Designing a minibinder against a Cupriavidus OmpA-like domain-containing protein

Target sequence: MKMLTTSRVTSSVLSKAAAVFWLSCASLSGAIACSPVRSLDLTFPVESSALDTAQALRLGSWIADLKSSFPNYERVFIAGHVDESEKGDKRLAHDRADTVRRFLADRGFGIARIHIEELGTSYNKPIAGLPTRSASIDFLPACPHECCGRSTNTAGDRGSPMPDR

Starting binder sequence: NYFERILKKLKKKKIKYNEDDVRRYARAKLLLLIMKNSEKLKKSGSYKSAESQYKKLKKEFEKKYGVDFDELFED

The two are predicted to dock like this:
Amino acid sequence: MKMLTTSRVTSSVLSKAAAVFWLSCASLSGAIACSPVRSLDLTFPVESSALDTAQALRLGSWIADLKSSFPNYERVFIAGHVDESEKGDKRLAHDRADTVRRFLADRGFGIARIHIEELGTSYNKPIAGLPTRSASIDFLPACPHECCGRSTNTAGDRGSPMPDR
Amino acid sequence: NYFERILKKLKKKKIKYNEDDVRRYARAKLLLLIMKNSEKLKKSGSYKSAESQYKKLKKEFEKKYGVDFDELFED
């Protein structure tokens, strides 16, 4: 008999704690810090502009996540970077960005919407623990998505459909 | 190199900073400036969302570090 009473009290306390937590999450969901830009950093072998297998898998998985998240896109911005040990070759930085551009183009992204940017020379320090032997990708979705305002007249410019959808 | 200028300004002000944090804010600002140079993009709903988000990030940076990020970004 006493175990049933203790069990009910325990369940009631857990239910109330779960409800409070859920309400807090709902409040935070209503104030979600909406960032429309999705970013990925890829690394490269020394003196190379070729994606190794692990980085190609990371890029492919990231693209799949984008396709599941957004019906349309506006632009992809790609910047290539070099490390000081690589003599700071501008050609190598461009080739790294171009490798990523070709990877996206092979998967149906429109060339006119893929831009290689000069940011890379200004963005020469990696995120902590990553080498500057890298390329940075910034993906800008088109509306509709969770970050778009209630403007019903966004000039009808919906970008381009995500590839394979 | 604007990133090195930003770090130099933070060091001169003796502000303890997280380098990855500063890099994230700098990347967000730079992308807005690039998008602003396109008449088509700056009219898009996605640009307006990015602009609004940068405003929030700037306020968060000011609360955390006590400086306006736009001032660090300028020459």

All structures and binding effects described here were computed rather than measured, and they may be mistaken.

1. Binding to the target, given Ile34Lys, was predicted to rise. In the binder's second helix, Ile34 had rested against target Phe77, Glu117 and Leu119. Lysine still touched Phe77 and Glu117 and formed salt bridges to Glu117 and Asp138, so a positive tip probably suited this acidic patch. The pose shifted, at some cost to the contacts of binder Arg27 and Leu30. This variant became the parent.

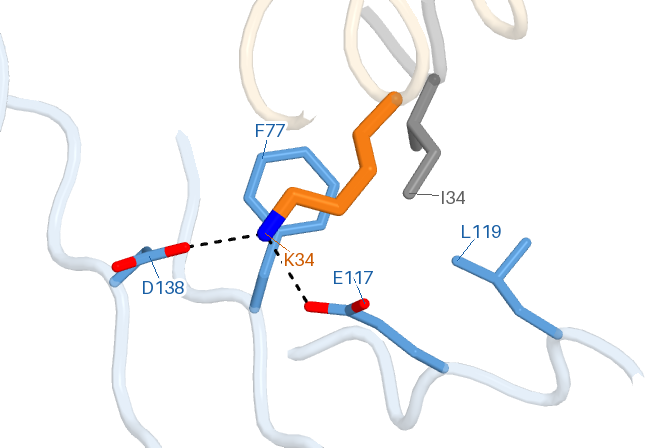
Ile34Lys beside target Phe77, Glu117, Leu119 and Asp138, with the old side chain gray, the new one orange and target residues blue. Throughout, dashed lines are the polar contacts of just the one model drawn; the text goes by what most predictions agree on, which may be fewer bonds.

2. The Met35Gly variant was a weaker predicted binder than the parent, and it could not be placed reliably on the target. Met35, also in the second helix, had lain against target Leu140. Glycine offers no side chain for that hydrophobic contact and may also loosen the helix. Methionine was retained.

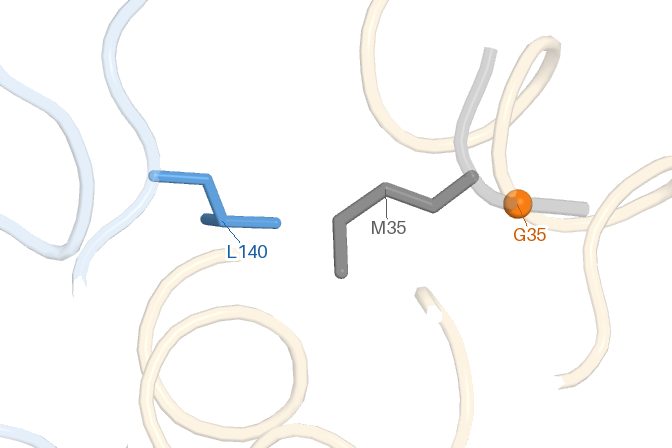
Met35Gly near target Leu140, with the variant laid onto the parent's pose.

3. Our model estimated that Gln53Tyr boosted binding. In the third helix, glutamine had touched only target Pro36, whereas tyrosine spread across Ile32, Ser35 and Pro36. The broad ring probably covered this loop better. Elsewhere, binder Arg27 regained its salt bridge to target Asp138. The substitution was carried forward.

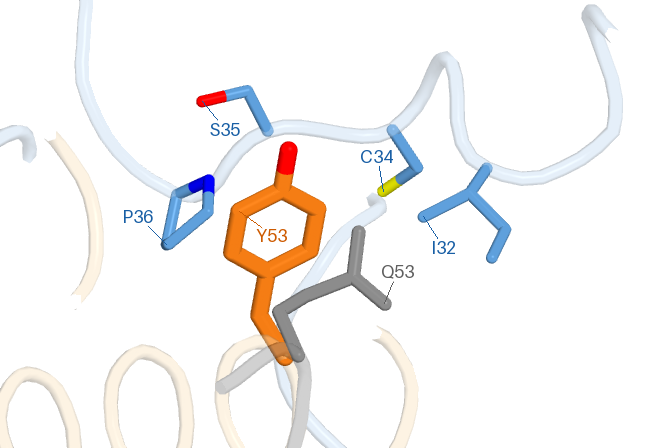
Gln53Tyr beside target Ile32, Cys34, Ser35 and Pro36.

4. Asp20Gly, Arg23Tyr and Ala26Leu were tried together in the second helix, and modelled binding dropped. Binder positions 20 and 26 had no lasting target contact before or after, and Tyr23 lay against target Ile127 as arginine had. Small gains and losses elsewhere gave no clear explanation, and no single substitution could be blamed. The parent stood.

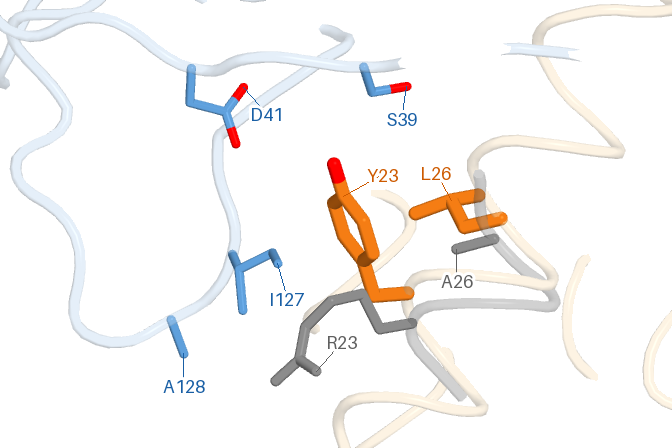
Arg23Tyr and Ala26Leu with target Ser39, Asp41, Ile127 and Ala128.

5. Phe3Tyr, Ser44Thr and Lys56Glu together made predicted binding essentially no different. Position 3, in the first helix, lost its contact with target Ala128. Thr44, in the loop between the second and third helices, settled against target Glu74, which serine had only grazed. Glu56, in the third helix, brushed target Ile32, while the binder's N-terminal end lost its polar links to target Lys125. These changes may have offset one another, and none was kept.

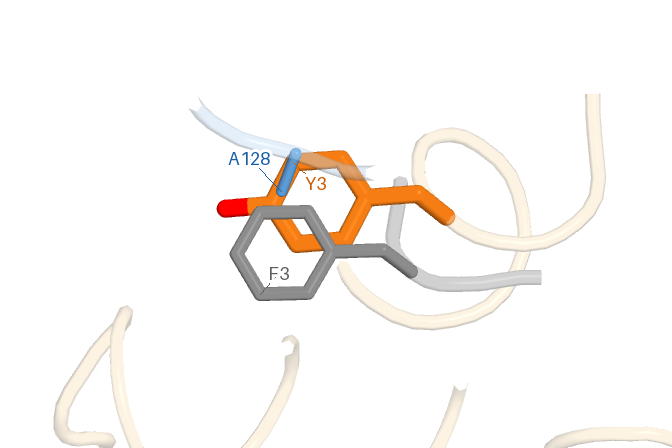
Phe3Tyr near target Ala128.

6. Phe3Tyr and Lys56Glu, without the threonine, presumably left the binder on par with the parent in binding. Tyr3 only skimmed target Ala128, where phenylalanine had made fuller contact, and neither lysine nor glutamate at position 56 engaged the target steadily. Both positions seemed tolerant, and the parent was unchanged.

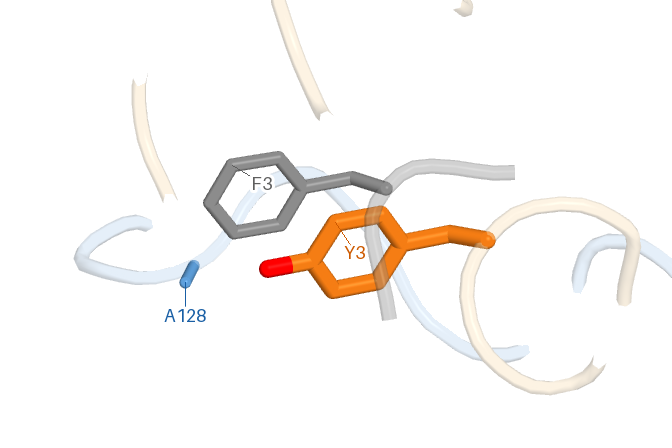
Phe3Tyr and target Ala128.

7. Binding, given Ala50Asp, was predicted to drop sharply. Ala50, in the third helix, had made glancing contact with target Pro36, and the variant yielded no dependable pose. In this parent's arrangement, the larger, charged side chain may have lacked room or a polar partner. The variant was set aside.

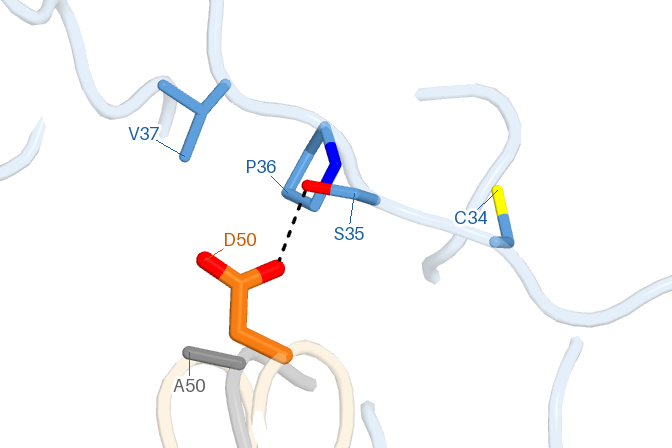
Ala50Asp beside target Cys34, Ser35, Pro36 and Val37.

8. The variant combining Phe3Tyr, Leu30Arg and Ser44Thr was a stronger predicted binder than the parent. Leu30, in the second helix, had lacked a stable contact, but arginine formed a salt bridge to target Glu117 and lay against Tyr123. Thr44 again met target Glu74, and Tyr3 left target Ala128 to brush Asn124. Because the tyrosine and threonine had appeared in the neutral variant 5, arginine was the likeliest contributor, although it was not tested alone. All three entered the parent.

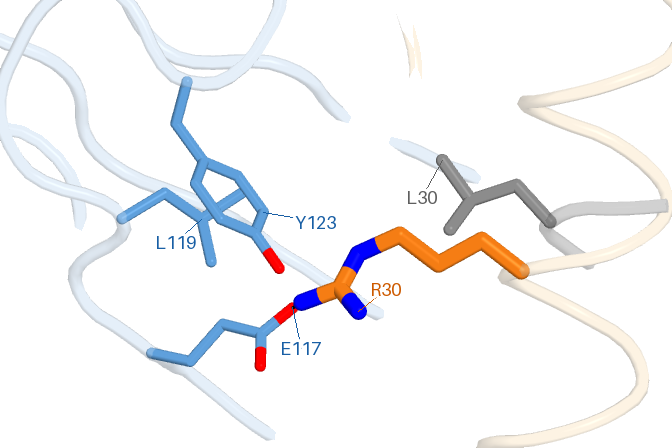
Leu30Arg beside target Glu117, Leu119 and Tyr123.

9. Our model estimated that Met35Ala greatly diminished binding. Methionine had spanned target Phe77 and Leu140, whereas alanine scarcely reached Phe77. Alanine favors helices, so this result and variant 2 together suggested that the long hydrophobic side chain itself mattered. Met35 stayed.

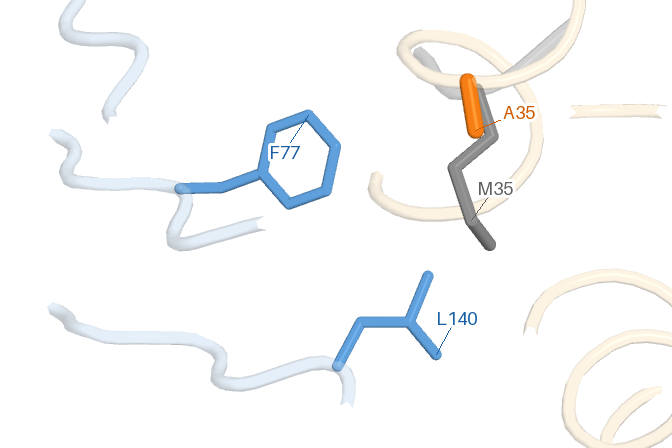
Met35Ala beside target Phe77 and Leu140.

10. Arg30Tyr was tried, and binding dropped, according to the model. Tyrosine replaced the salt bridge to target Glu117 with a hydrogen bond and lay against Leu119 instead of Tyr123. Since arginine had now fared better than both leucine and tyrosine, a positive charge appeared to suit this position. Arg30 was kept.

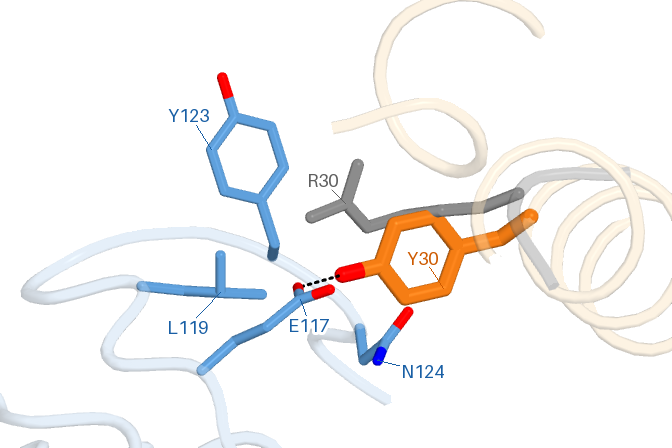
Arg30Tyr with target Glu117, Leu119, Tyr123 and Asn124.

11. Lys34Phe, Leu41Lys and Ser49Asp together made predicted binding much weaker, and no reliable pose emerged. Phenylalanine could not preserve Lys34's salt bridge to target Glu117. Lysine put a charge where the binder's loop residue Leu41 had nestled against target Glu74, Arg75 and Phe77. Aspartate replaced Ser49, in the third helix, which had hydrogen bonded to the backbone of target Cys147 and touched Cys148. Any of these could have been responsible, and all were discarded.

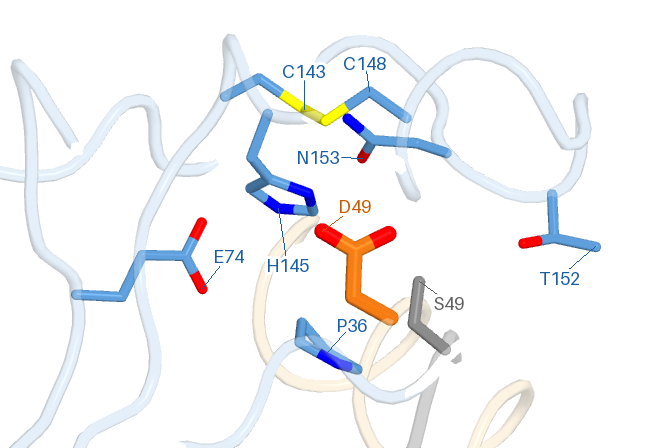
Ser49Asp with target Pro36, Glu74, Cys143, His145, Cys148, Thr152 and Asn153.

12. Glu4Arg and Thr44Ala presumably made the binder far inferior to the parent in binding. Position 4, in the first helix, had no persistent target contact in either form. The binder adopted a different pose, with Ala44 against target Phe77 where Thr44 had met Glu74. Losing that threonine contact may have mattered, but an indirect effect of the charge reversal could not be excluded. Neither substitution was adopted.

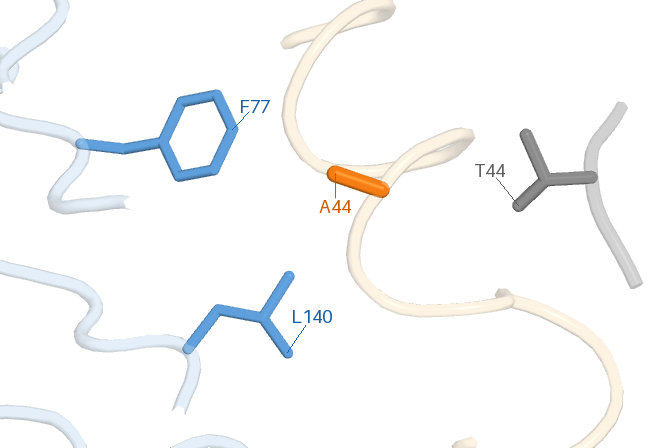
Thr44Ala near target Phe77 and Leu140, with the parent laid onto the variant's pose.

13. Binding, given Asn1His, was predicted to stay about level. Both side chains rested on target Tyr123, so the ring apparently added little at the binder's N-terminus. Asparagine remained.

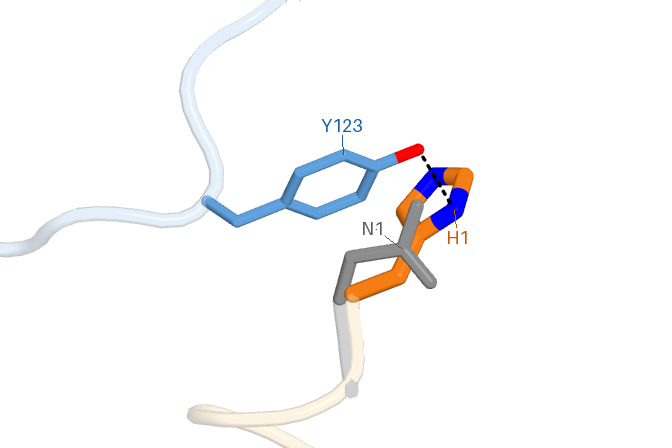
Asn1His beside target Tyr123.

14. The Leu41Ile variant was a weaker predicted binder than the parent. Leucine had touched target Glu74, Arg75 and Phe77, but isoleucine reached only Arg75. The two are equally large and similarly hydrophobic, which suggested that branching nearer the backbone fitted this site poorly. Leucine was retained.

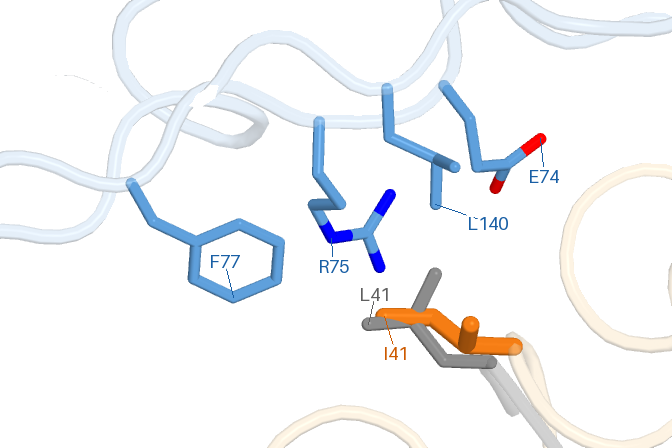
Leu41Ile with target Glu74, Arg75, Phe77 and Leu140.

15. Our model estimated that Arg23Ile with Arg27Met severely diminished binding, and the variant's placement was uncertain. Arg23 had lain against target Lys125 and Ile127. Arg27, a helical turn away, had formed salt bridges to target Asp41 and Asp138 and a hydrogen bond to the Ile137 backbone. Methionine cannot reproduce that network, making its loss a plausible cause, though the substitutions were not separated. The parent stood.

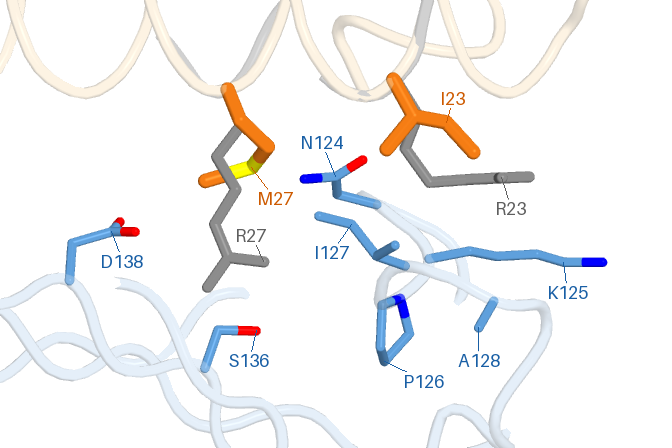
Arg27Met and Arg23Ile with target Asn124, Lys125, Pro126, Ile127, Ala128, Ser136 and Asp138, the variant laid onto the parent's pose.

16. Arg23Tyr and Ala50Asp were tried together, and modelled binding rose. The pose shifted, and position 23 exchanged target Lys125 and Ile127 for Tyr123. Asp50 hydrogen bonded to target Ser35, where alanine had merely grazed Pro36. Binder Ser46 and Ser49 also gained hydrogen bonds, to target His145 and the Cys34 backbone respectively. These substitutions had fared poorly in variants 4 and 7, so their value apparently depended on each other or on the changes inherited from variant 8. Both were carried forward.

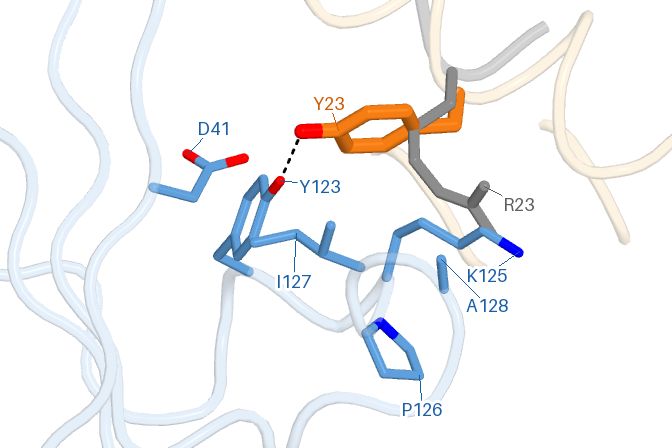
Arg23Tyr with target Asp41, Tyr123, Lys125, Pro126, Ile127 and Ala128.

17. Leu31Val made predicted binding no different to speak of. In the second helix, valine kept leucine's contacts with target Val37 and Asp138 but lost Phe77. Binder Lys34 and Met35 also lay against that ring, which may explain why a shorter hydrophobic residue sufficed. The parent kept leucine.

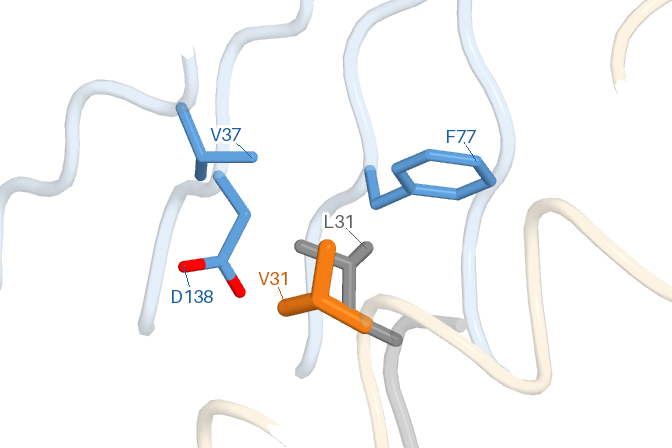
Leu31Val beside target Val37, Phe77 and Asp138.

18. Ser38Glu presumably left the binder on par with the parent in binding. Serine, in the loop after the second helix, had hardly reached target Arg75, whereas glutamate formed a salt bridge with it. The cost of ordering and desolvating the charged side chains may have cancelled the gain. The substitution was not kept.

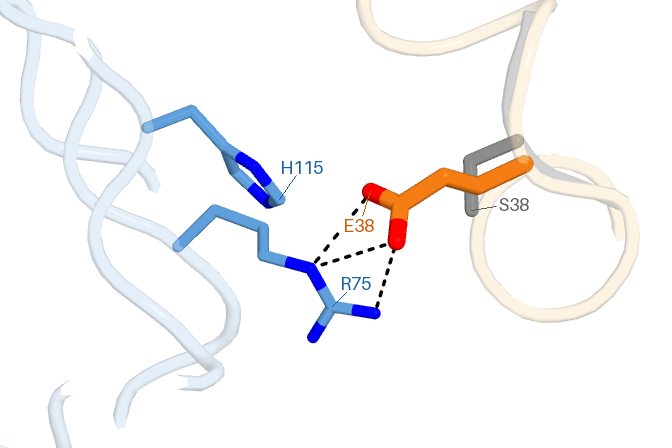
Ser38Glu with target Arg75 and His115.

The best design was variant 16, which carried Phe3Tyr, Arg23Tyr, Leu30Arg, Ile34Lys, Ser44Thr, Ala50Asp and Gln53Tyr. It was predicted to bind far better than the starting design, with a confidently modelled interface.

Final binder sequence: NYYERILKKLKKKKIKYNEDDVYRYARAKRLLLKMKNSEKLKKTGSYKSDESYYKKLKKEFEKKYGVDFDELFED

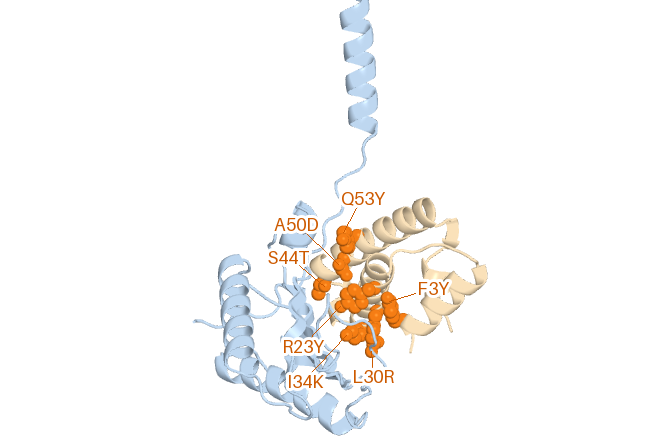
The whole final complex, with the target pale blue, the binder pale orange and the side chains that differ from the start as orange spheres.

Overall, the predictions favored a second helix that presented positive charges to the target's acidic strand residues: binder Arg30 and Lys34 toward Glu117, and Arg27 toward Asp41 and Asp138, although Arg27 was never varied alone. They also favored a long hydrophobic residue at binder position 35, over target Phe77 and Leu140, and leucine at position 41, against target Glu74 and Arg75. Position 31 accepted either leucine or valine.

In the third helix, the predictions favored an aromatic ring at position 53, over the target loop around Ser35, while Ser46 and Ser49 supplied hydrogen bonds. Tyr23 and Asp50 were favored only as a pair in the later parent, and Thr44 was never assessed alone. Binder positions 1, 3, 38 and 56 appeared tolerant of the changes tried. The changes to avoid, on these predictions, were shortening Met35, replacing Leu41 with isoleucine, and removing the positive charges that faced the target's acidic patch.